# A nanobody against an acyl carrier protein

The target was an acyl carrier protein from Microbacteriaceae, a member of a family of small proteins that carry growing acyl chains between enzymes. The site was a largely helical surface, with adjoining loops, that mixed hydrophobic and acidic side chains. All structures and binding effects here were computational predictions, with no experimental measurement behind them.

Target sequence: MSESITSESAAAVSESPVALWLIDRIRFYDQVDAETITLDAPLTDLGLDSIYVLTLCGDIEDTYGLAIDPTFFADYATLGELADGLSARIDGK

Starting nanobody: QVQLQESGGGLVQAGGSLRLSCAASGRTFSIKVSGWFRQAPGKEREFVAAITWSGRYTNYADSVKGRFTISRDNAKNTVYLQMNSLKPEDTAVYYCAAFGGIPRGKREEYWGQGTQVTVSS

The two are predicted to dock like this:
Amino acid sequence: MSESITSESAAAVSESPVALWLIDRIRFYDQVDAETITLDAPLTDLGLDSIYVLTLCGDIEDTYGLAIDPTFFADYATLGELADGLSARIDGK
Amino acid sequence: QVQLQESGGGLVQAGGSLRLSCAASGRTFSIKVSGWFRQAPGKEREFVAAITWSGRYTNYADSVKGRFTISRDNAKNTVYLQMNSLKPEDTAVYYCAAFGGIPRGKREEYWGQGTQVTVSS
């Protein structure tokens, strides 16, 4: 029987500062239960209506200095994928 | 604390254009996002377009992309919706909305009374 390889270090490694920041922002908007805000969550489940998407764009610019328009979010299915994409943009500046 | 007044609605032929205006007064410094929603008879209110207070970021419903343009005039505290290539399915009451910060986790919302847009074929 293969034991669970799920040493919790894999989960800890996947939580970047950008991912933690995104989770905190979405919790702050308070549109969904905090327990549902995970890196595997589909972006469509996070309470980000068309107005909160614009609010998040502003928060990203204020925090990271990046001009991100709403079309950026359409490229990602989950919060974790979005965090990875945003991290790549931050690293490339 | 924010009052919104729409204008510019009316009757227009399919393929025509209209420009809606939304003038904001009161404590407008609290506004973060302004936008337009619409409601056709028997349907739910739906999002049309939104713009940040700075004017830098906009968002559009897929059904209006390429035909409608939202903009703002900071000096007049006024948001505009330029509607081109109008179709009969654009017929609705159009509502201006303004959204403030998120005190205690709830977004402040302010709404106008609505202006009718009717597009005839």

Residues are numbered sequentially along each chain, not by an antibody scheme. Every edit was made in the binder, and each mutant was built from and compared with the best design so far, the incumbent. Edits were carried forward only if the mutant improved on it. The starting nanobody could not be placed on the target with confidence.

## CDR2 and the helical face

Scoring Arg56→Asn/Tyr57→Val suggested better binding, and this mutant became the incumbent. A defined pose emerged, in which CDR2's Asn56 hydrogen-bonded to target Glu61 and Val57 rested against target Leu54, Cys57, Ala67 and Pro70. A short amide suits a carboxylate and a compact aliphatic group suits a hydrophobic patch, though neither edit could be credited alone.

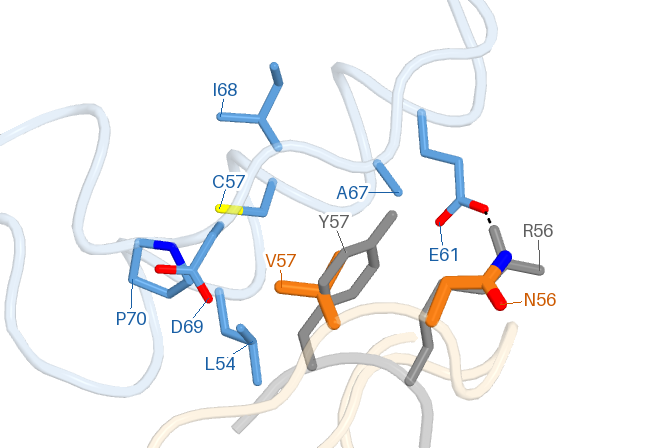
Arg56→Asn/Tyr57→Val near target Leu54, Cys57, Glu61 and Pro70, with old side chains gray, new ones orange and target residues blue. Only one of the repeated predictions is pictured each time, with dashes for its possible hydrogen bonds; some don't hold up in repeat predictions, and the text doesn't count them.

For the CDR3 mutant Phe99→Leu/Ile102→Val, the prediction was poorer binding. Leu99 kept the contact with target Ile51 and added target Tyr52, while Val102, like isoleucine, only grazed target Phe28. Binder Arg107, however, left target Ile51, so the smaller side chains may have supported the loop less well.

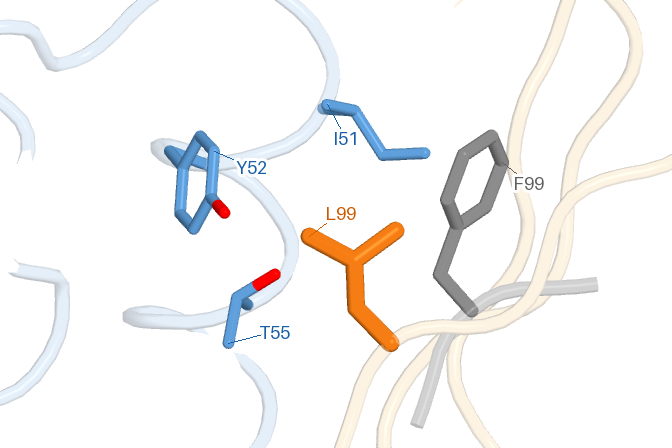
Phe99→Leu beside target Ile51, Tyr52 and Thr55.

Modeled next was Lys32→Ser/Val57→Tyr, which appeared to impair binding severely. No reliable pose remained. The edits removed CDR1's salt bridges to target Asp59 and Asp62 and returned a large ring to the patch that valine had occupied; either could have mattered.

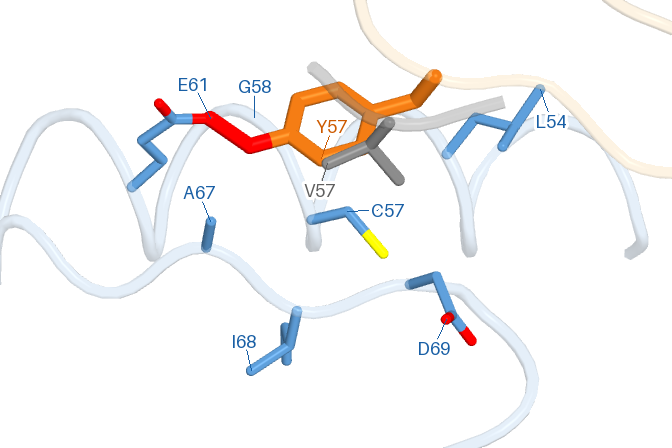
Val57→Tyr near target Leu54, Cys57, Glu61 and Ala67.

## CDR3 and the rim of the site

The predicted interaction of Pro103→Asp/Gly105→Arg lost strength against the incumbent. Position 103 made no lasting contact in either form, and Arg105 merely brushed target Phe28 and Asp30, much as glycine had brushed Tyr29 and Asp30. The contacts explained little, but replacing proline and glycine can change a loop's preferred shape.

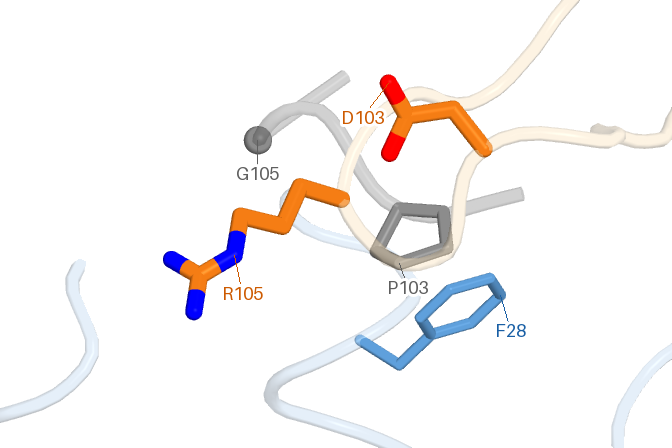
Pro103→Asp/Gly105→Arg near target Phe28, with the old binder laid onto the new pose.

Scoring Lys32→Ser/Gly101→Ile suggested essentially unchanged binding, so the incumbent stood. Ser32 gave up the salt bridges to target Asp59 and Asp62 and only skimmed Thr55, while Ile101 gained packing against target Phe28. Either the gain offset the loss, or neither mattered much.

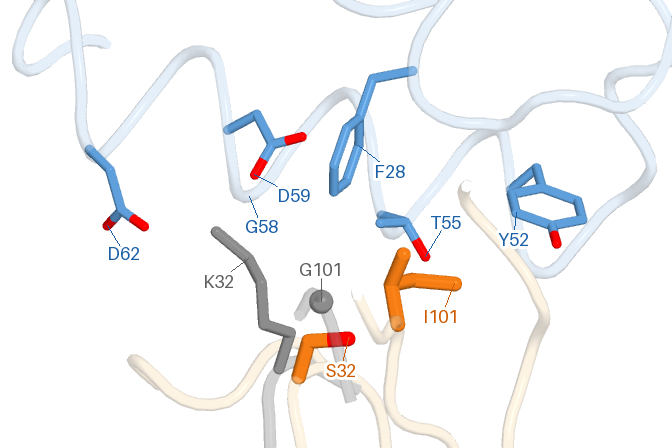
Lys32→Ser/Gly101→Ile with target Phe28, Thr55, Asp59 and Asp62.

## The hydrophobic patch and its neighbors

The Val57→Phe/Thr58→Ile mutant was predicted to bind worse. Phe57 spread across target Glu61 and the Ala67–Pro70 stretch but left Leu54, while position 58 stayed marginal. Binder Ser54 lost its hydrogen bond to target Glu61, and binder Lys32 its salt bridge to target Asp59. The ring may have won its broader contact by displacing neighbors.

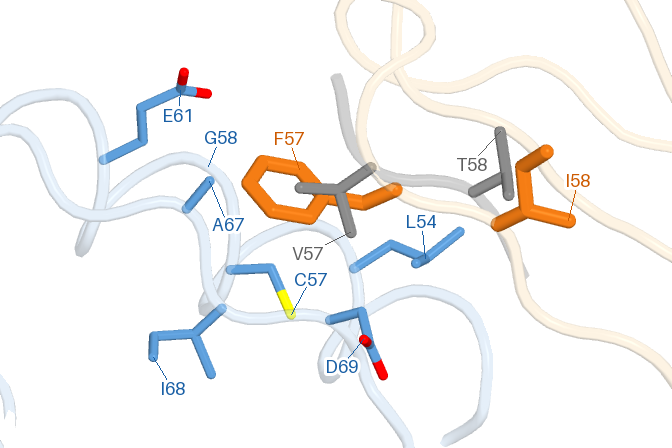
Val57→Phe/Thr58→Ile near target Leu54, Cys57, Glu61 and Ala67.

In the model, Thr58→Val/Gly105→Phe appeared to impair binding. Val58 remained at the fringe of target Leu54 and Pro70, and Phe105 lost glycine's faint contact with target Tyr29 and Asp30. The added hydrophobic surface apparently found nothing to bury itself against.

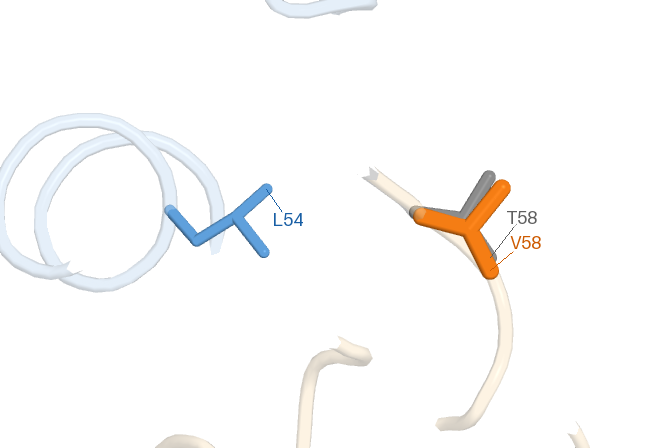
Thr58→Val beside target Leu54.

With Val33→Ile/Phe99→Ile, the computed interaction weakened, and the pose became uncertain. CDR1's Val33 had lain against target Ile51 and Leu54, and Phe99 against Ile51. Both edits thus reshaped the packing around the same target side chain, and their effects could not be separated.

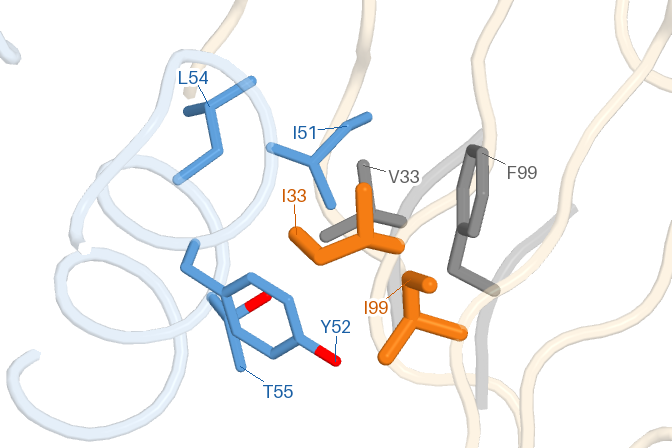
Val33→Ile/Phe99→Ile with target Ile51, Tyr52, Leu54 and Thr55.

Scoring Gly105→Arg/Arg107→Val suggested poorer binding. Arg105 only grazed target Phe28. Arg107 had lain along target Ile51 and Tyr52, whereas Val107 met Phe28, Tyr29 and Tyr52, and binder Val33 also lost Ile51. The new aromatic contacts seemingly did not repay the reduced cover of target Ile51.

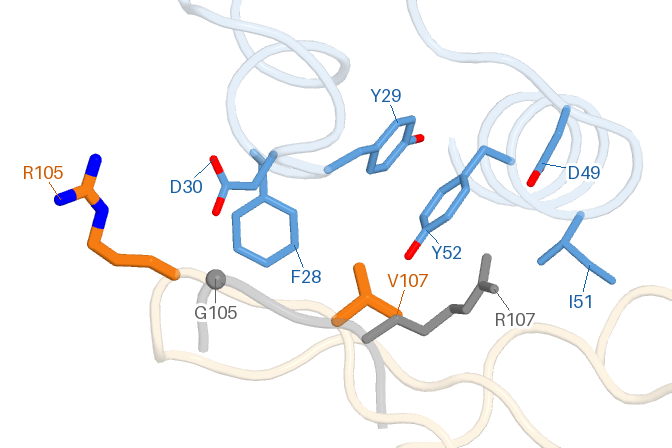
Gly105→Arg/Arg107→Val near target Phe28, Tyr29, Ile51 and Tyr52.

## Along the helix from Ile51 to Asp62

For Val33→Ile/Thr52→Tyr, the prediction was far better binding, and it became the incumbent. Ile33 retained target Ile51 and Leu54 and extended to Thr55. Binder Thr52 had rested on target Leu54; its replacement lay over target Gly58 and Asp62 and hydrogen-bonded to the latter. Glycine leaves room on a helix for a flat ring, and tyrosine's hydroxyl can reach a carboxylate beyond it. Together the edits apparently outweighed the loss of binder Lys32's salt bridge to target Asp59.

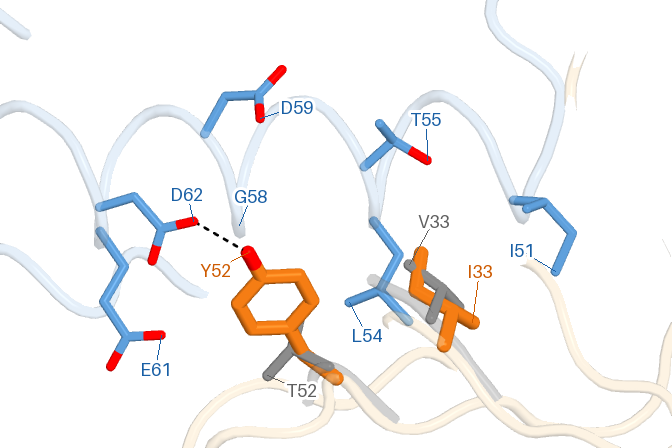
Val33→Ile/Thr52→Tyr with target Ile51, Leu54, Thr55, Gly58 and Asp62.

The next mutant, Ile33→Gly/Gly105→Asn, appeared to impair modeled binding severely. Gly33 had no side chain to meet target Ile51, Leu54 or Thr55, and binder Val57 slipped off target Ala67. Asn105 also lost glycine's light contacts around target Phe28–Gln31. A gap in the hydrophobic core was the likelier cause.

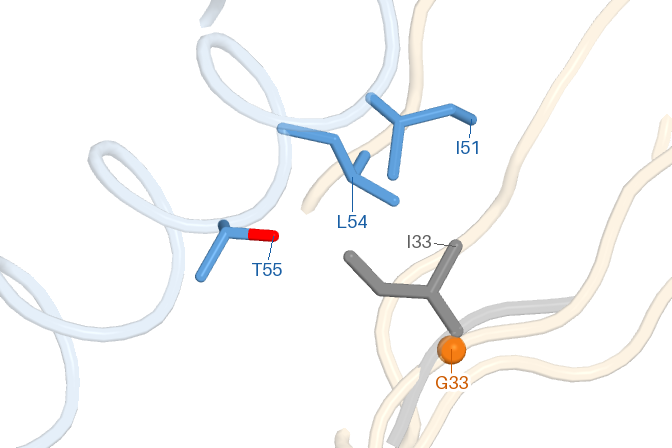
Ile33→Gly facing target Ile51, Leu54 and Thr55.

The predicted interaction of Val57→Pro/Gly105→Asn fell below the incumbent's. Pro57 kept target Leu54 and Cys57 but exchanged Ala67 for Asp69 and Pro70, and Asn105 again found no partner. Binder Tyr52 and Ser54 lost their hydrogen bonds to target Asp62 and Glu61, respectively, perhaps because proline's constrained backbone shifted CDR2.

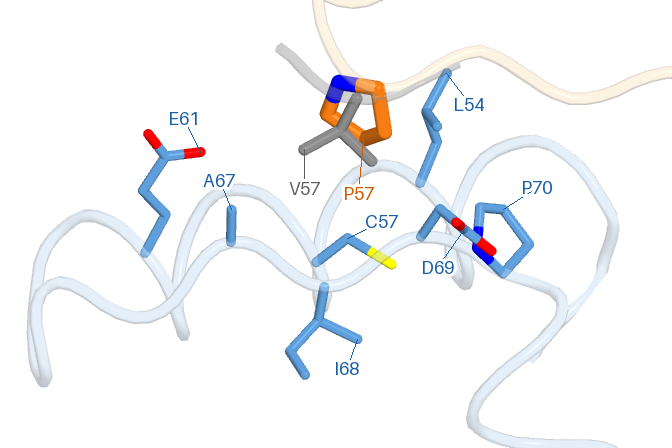
Val57→Pro near target Leu54, Cys57, Ala67, Asp69 and Pro70.

Scoring Ile33→Ser/Asn56→Ile suggested much poorer binding. Small, polar Ser33 scarcely reached target Ile51 and Leu54, while the Ile56 side chain could not hydrogen-bond to target Glu61. Binder Ser54 also lost Glu61, and binder Val57 lost target Ala67. Each new side chain seemed mismatched to the surface facing it.

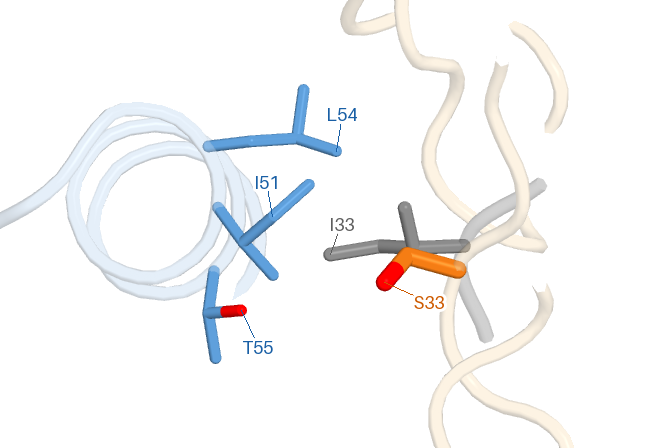
Ile33→Ser facing target Ile51, Leu54 and Thr55.

The Ala50→Ser/Tyr52→Leu mutant was predicted to bind far worse, and it had no dependable pose. Leucine lacked the ring and hydroxyl that had engaged target Gly58 and Asp62. Serine, meanwhile, introduced polarity where alanine had lightly touched target Ile51 and Leu54. Both changes were plausible liabilities.

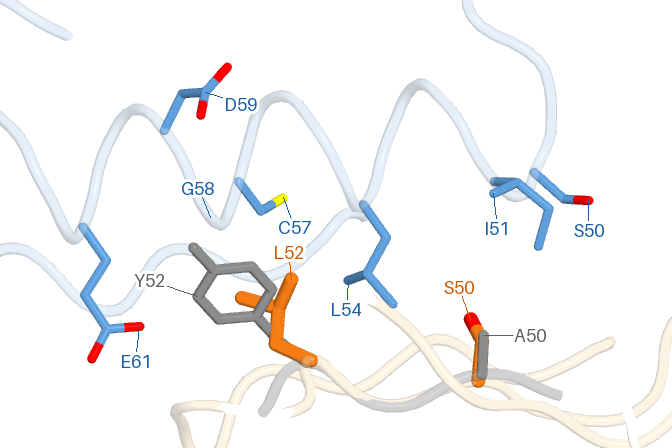
Ala50→Ser/Tyr52→Leu near target Ile51, Leu54, Gly58 and Glu61.

## The periphery and the core

Modeling Phe29→Ser/Arg104→Asn indicated enhanced binding, and this mutant became the incumbent. Neither position, in CDR1 and CDR3 respectively, made lasting contact with the target before or after. The contacts therefore did not explain the gain, although an indirect effect on loop shape was possible.

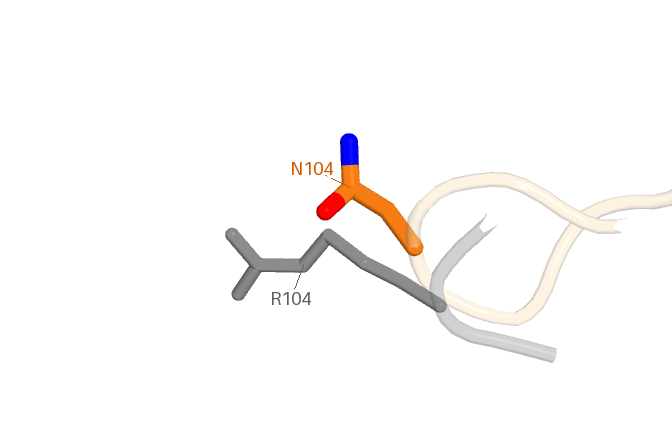
Arg104→Asn, with no target residue close enough to be drawn.

With Ile33→Val/Val57→Tyr, the computed interaction lost strength. Val33 no longer reached target Thr55. Tyr57 hydrogen-bonded to target Glu61 and met Cys57 and Ile68, but abandoned Leu54 and Ala67. Binder Arg107 gained target Ile51 and a salt bridge to Asp49, yet binder Phe47 lost target Ile51 and binder Tyr52 lost target Asp62. As with phenylalanine, a ring at 57 accompanied disruption elsewhere in CDR2.

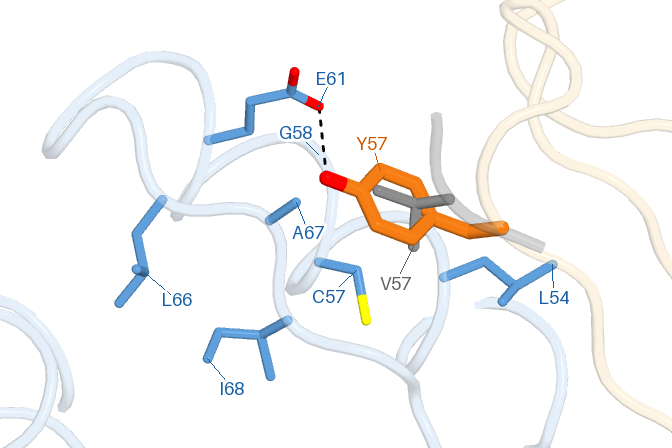
Val57→Tyr near target Leu54, Cys57, Glu61, Ala67 and Ile68.

Scoring Lys32→Ser/Ile102→Leu suggested much poorer binding, with no trustworthy pose. By this stage Lys32 had no lasting target contact, whereas Ile102 nestled against target Phe28, Tyr29 and Tyr52. Since Ser32 had been tolerated in one earlier mutant, suspicion fell on leucine, whose different branching might fit this aromatic cluster poorly.

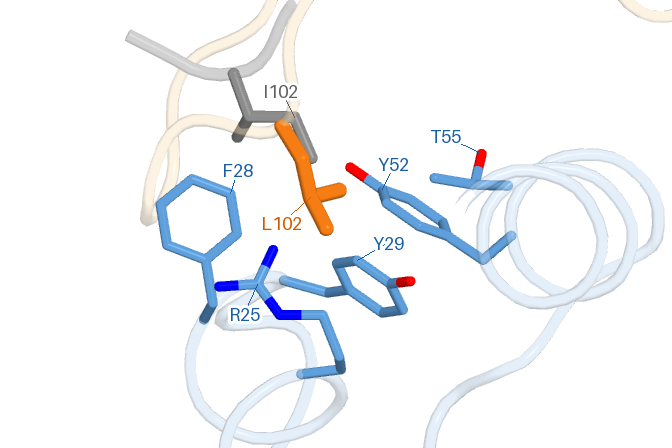
Ile102→Leu near target Phe28, Tyr29 and Tyr52, with the mutant laid onto the earlier design's pose.

For Ser54→Gly/Phe99→Tyr, the prediction was far worse binding. Gly54 lost serine's hydrogen bond to target Glu61, and binder Asn56 lost its own. Tyr99 still met target Ile51, and binder Tyr52 gained target Leu54, but binder Ile33 and Val57 lost target Ile51 and Ala67, respectively. A looser CDR2 or an awkward hydroxyl at 99 could have spread the disturbance.

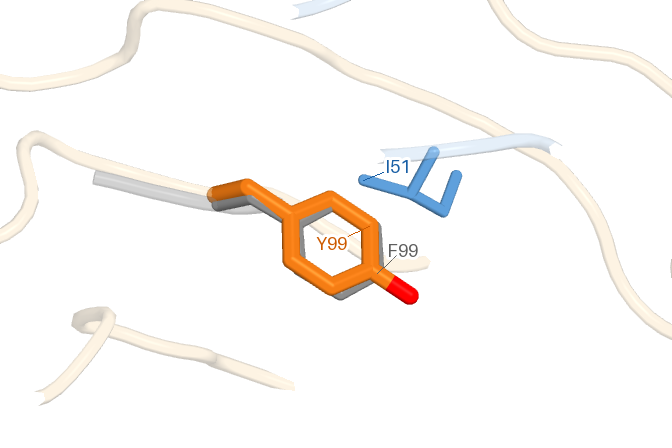
Phe99→Tyr beside target Ile51.

In the model, Asn56→Lys/Arg107→Lys appeared to impair binding severely. Lys56 leaned on target Glu61 without replacing asparagine's hydrogen bond, despite its complementary charge. Lys107 lost both the packing and the hydrogen bond that arginine had made with target Thr55. The geometry of the polar groups seemed to matter more than positive charge alone.

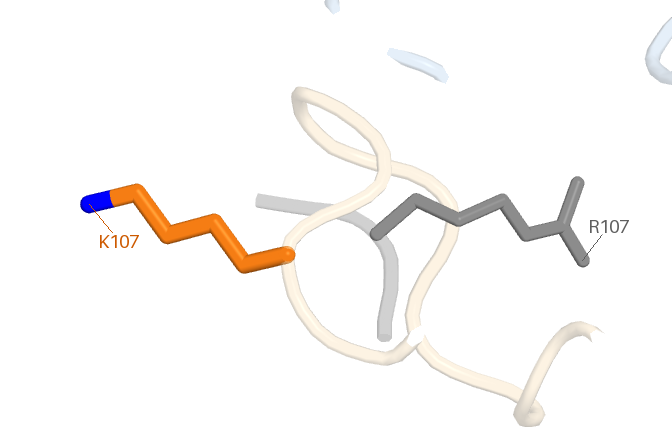
Arg107→Lys, with the old binder laid onto the new pose and no target residue close enough to be drawn.

## The whole interface

The best design carried Phe29→Ser/Val33→Ile/Thr52→Tyr/Arg56→Asn/Tyr57→Val/Arg104→Asn. It was predicted to bind far better than the starting nanobody, with a confidently modeled interface.

Final nanobody: QVQLQESGGGLVQAGGSLRLSCAASGRTSSIKISGWFRQAPGKEREFVAAIYWSGNVTNYADSVKGRFTISRDNAKNTVYLQMNSLKPEDTAVYYCAAFGGIPNGKREEYWGQGTQVTVSS

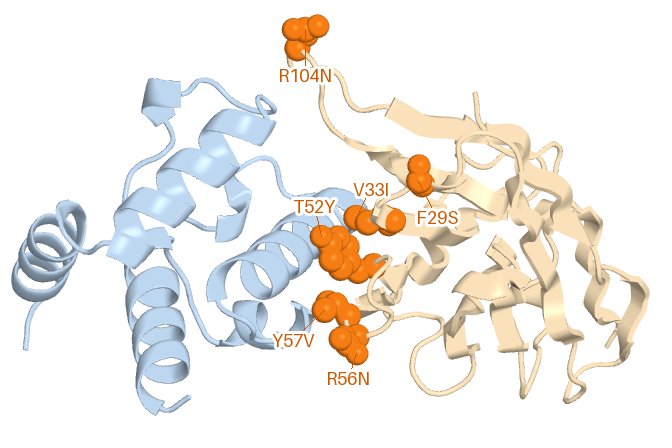
The final complex, with the target pale blue, the binder pale orange and side chains that differ from the start as orange spheres.

The predictions favored close hydrophobic cover of target Ile51 and Leu54. Binder Ile33 spanned both and reached target Thr55, while Phe99 and the framework residues Phe37 and Phe47 gathered around Ile51. On either side, compact branched residues were preferred: binder Val57 against target Leu54, Cys57 and Ala67, and binder Ile102 against target Phe28, Tyr29 and Tyr52.

The polar surface favored well-placed hydrogen-bond donors. Binder Tyr52 lay across target Gly58 to reach Asp62, binder Ser54 and Asn56 shared target Glu61, and binder Arg107 engaged target Thr55. Binder Asn59, which was never edited, bonded to the backbone of target Ser50 and rested on Pro70.

Because edits came in pairs, individual preferences remained inferences. The predictions nonetheless argued against shrinking binder position 33, putting a ring or proline at 57, replacing Phe99, Ile102 or Gly105, and giving up the donors at 52, 54, 56 and 107. They favored snug packing around target Ile51 and Leu54 with the hydrogen bonds to Glu61 and Asp62 left intact.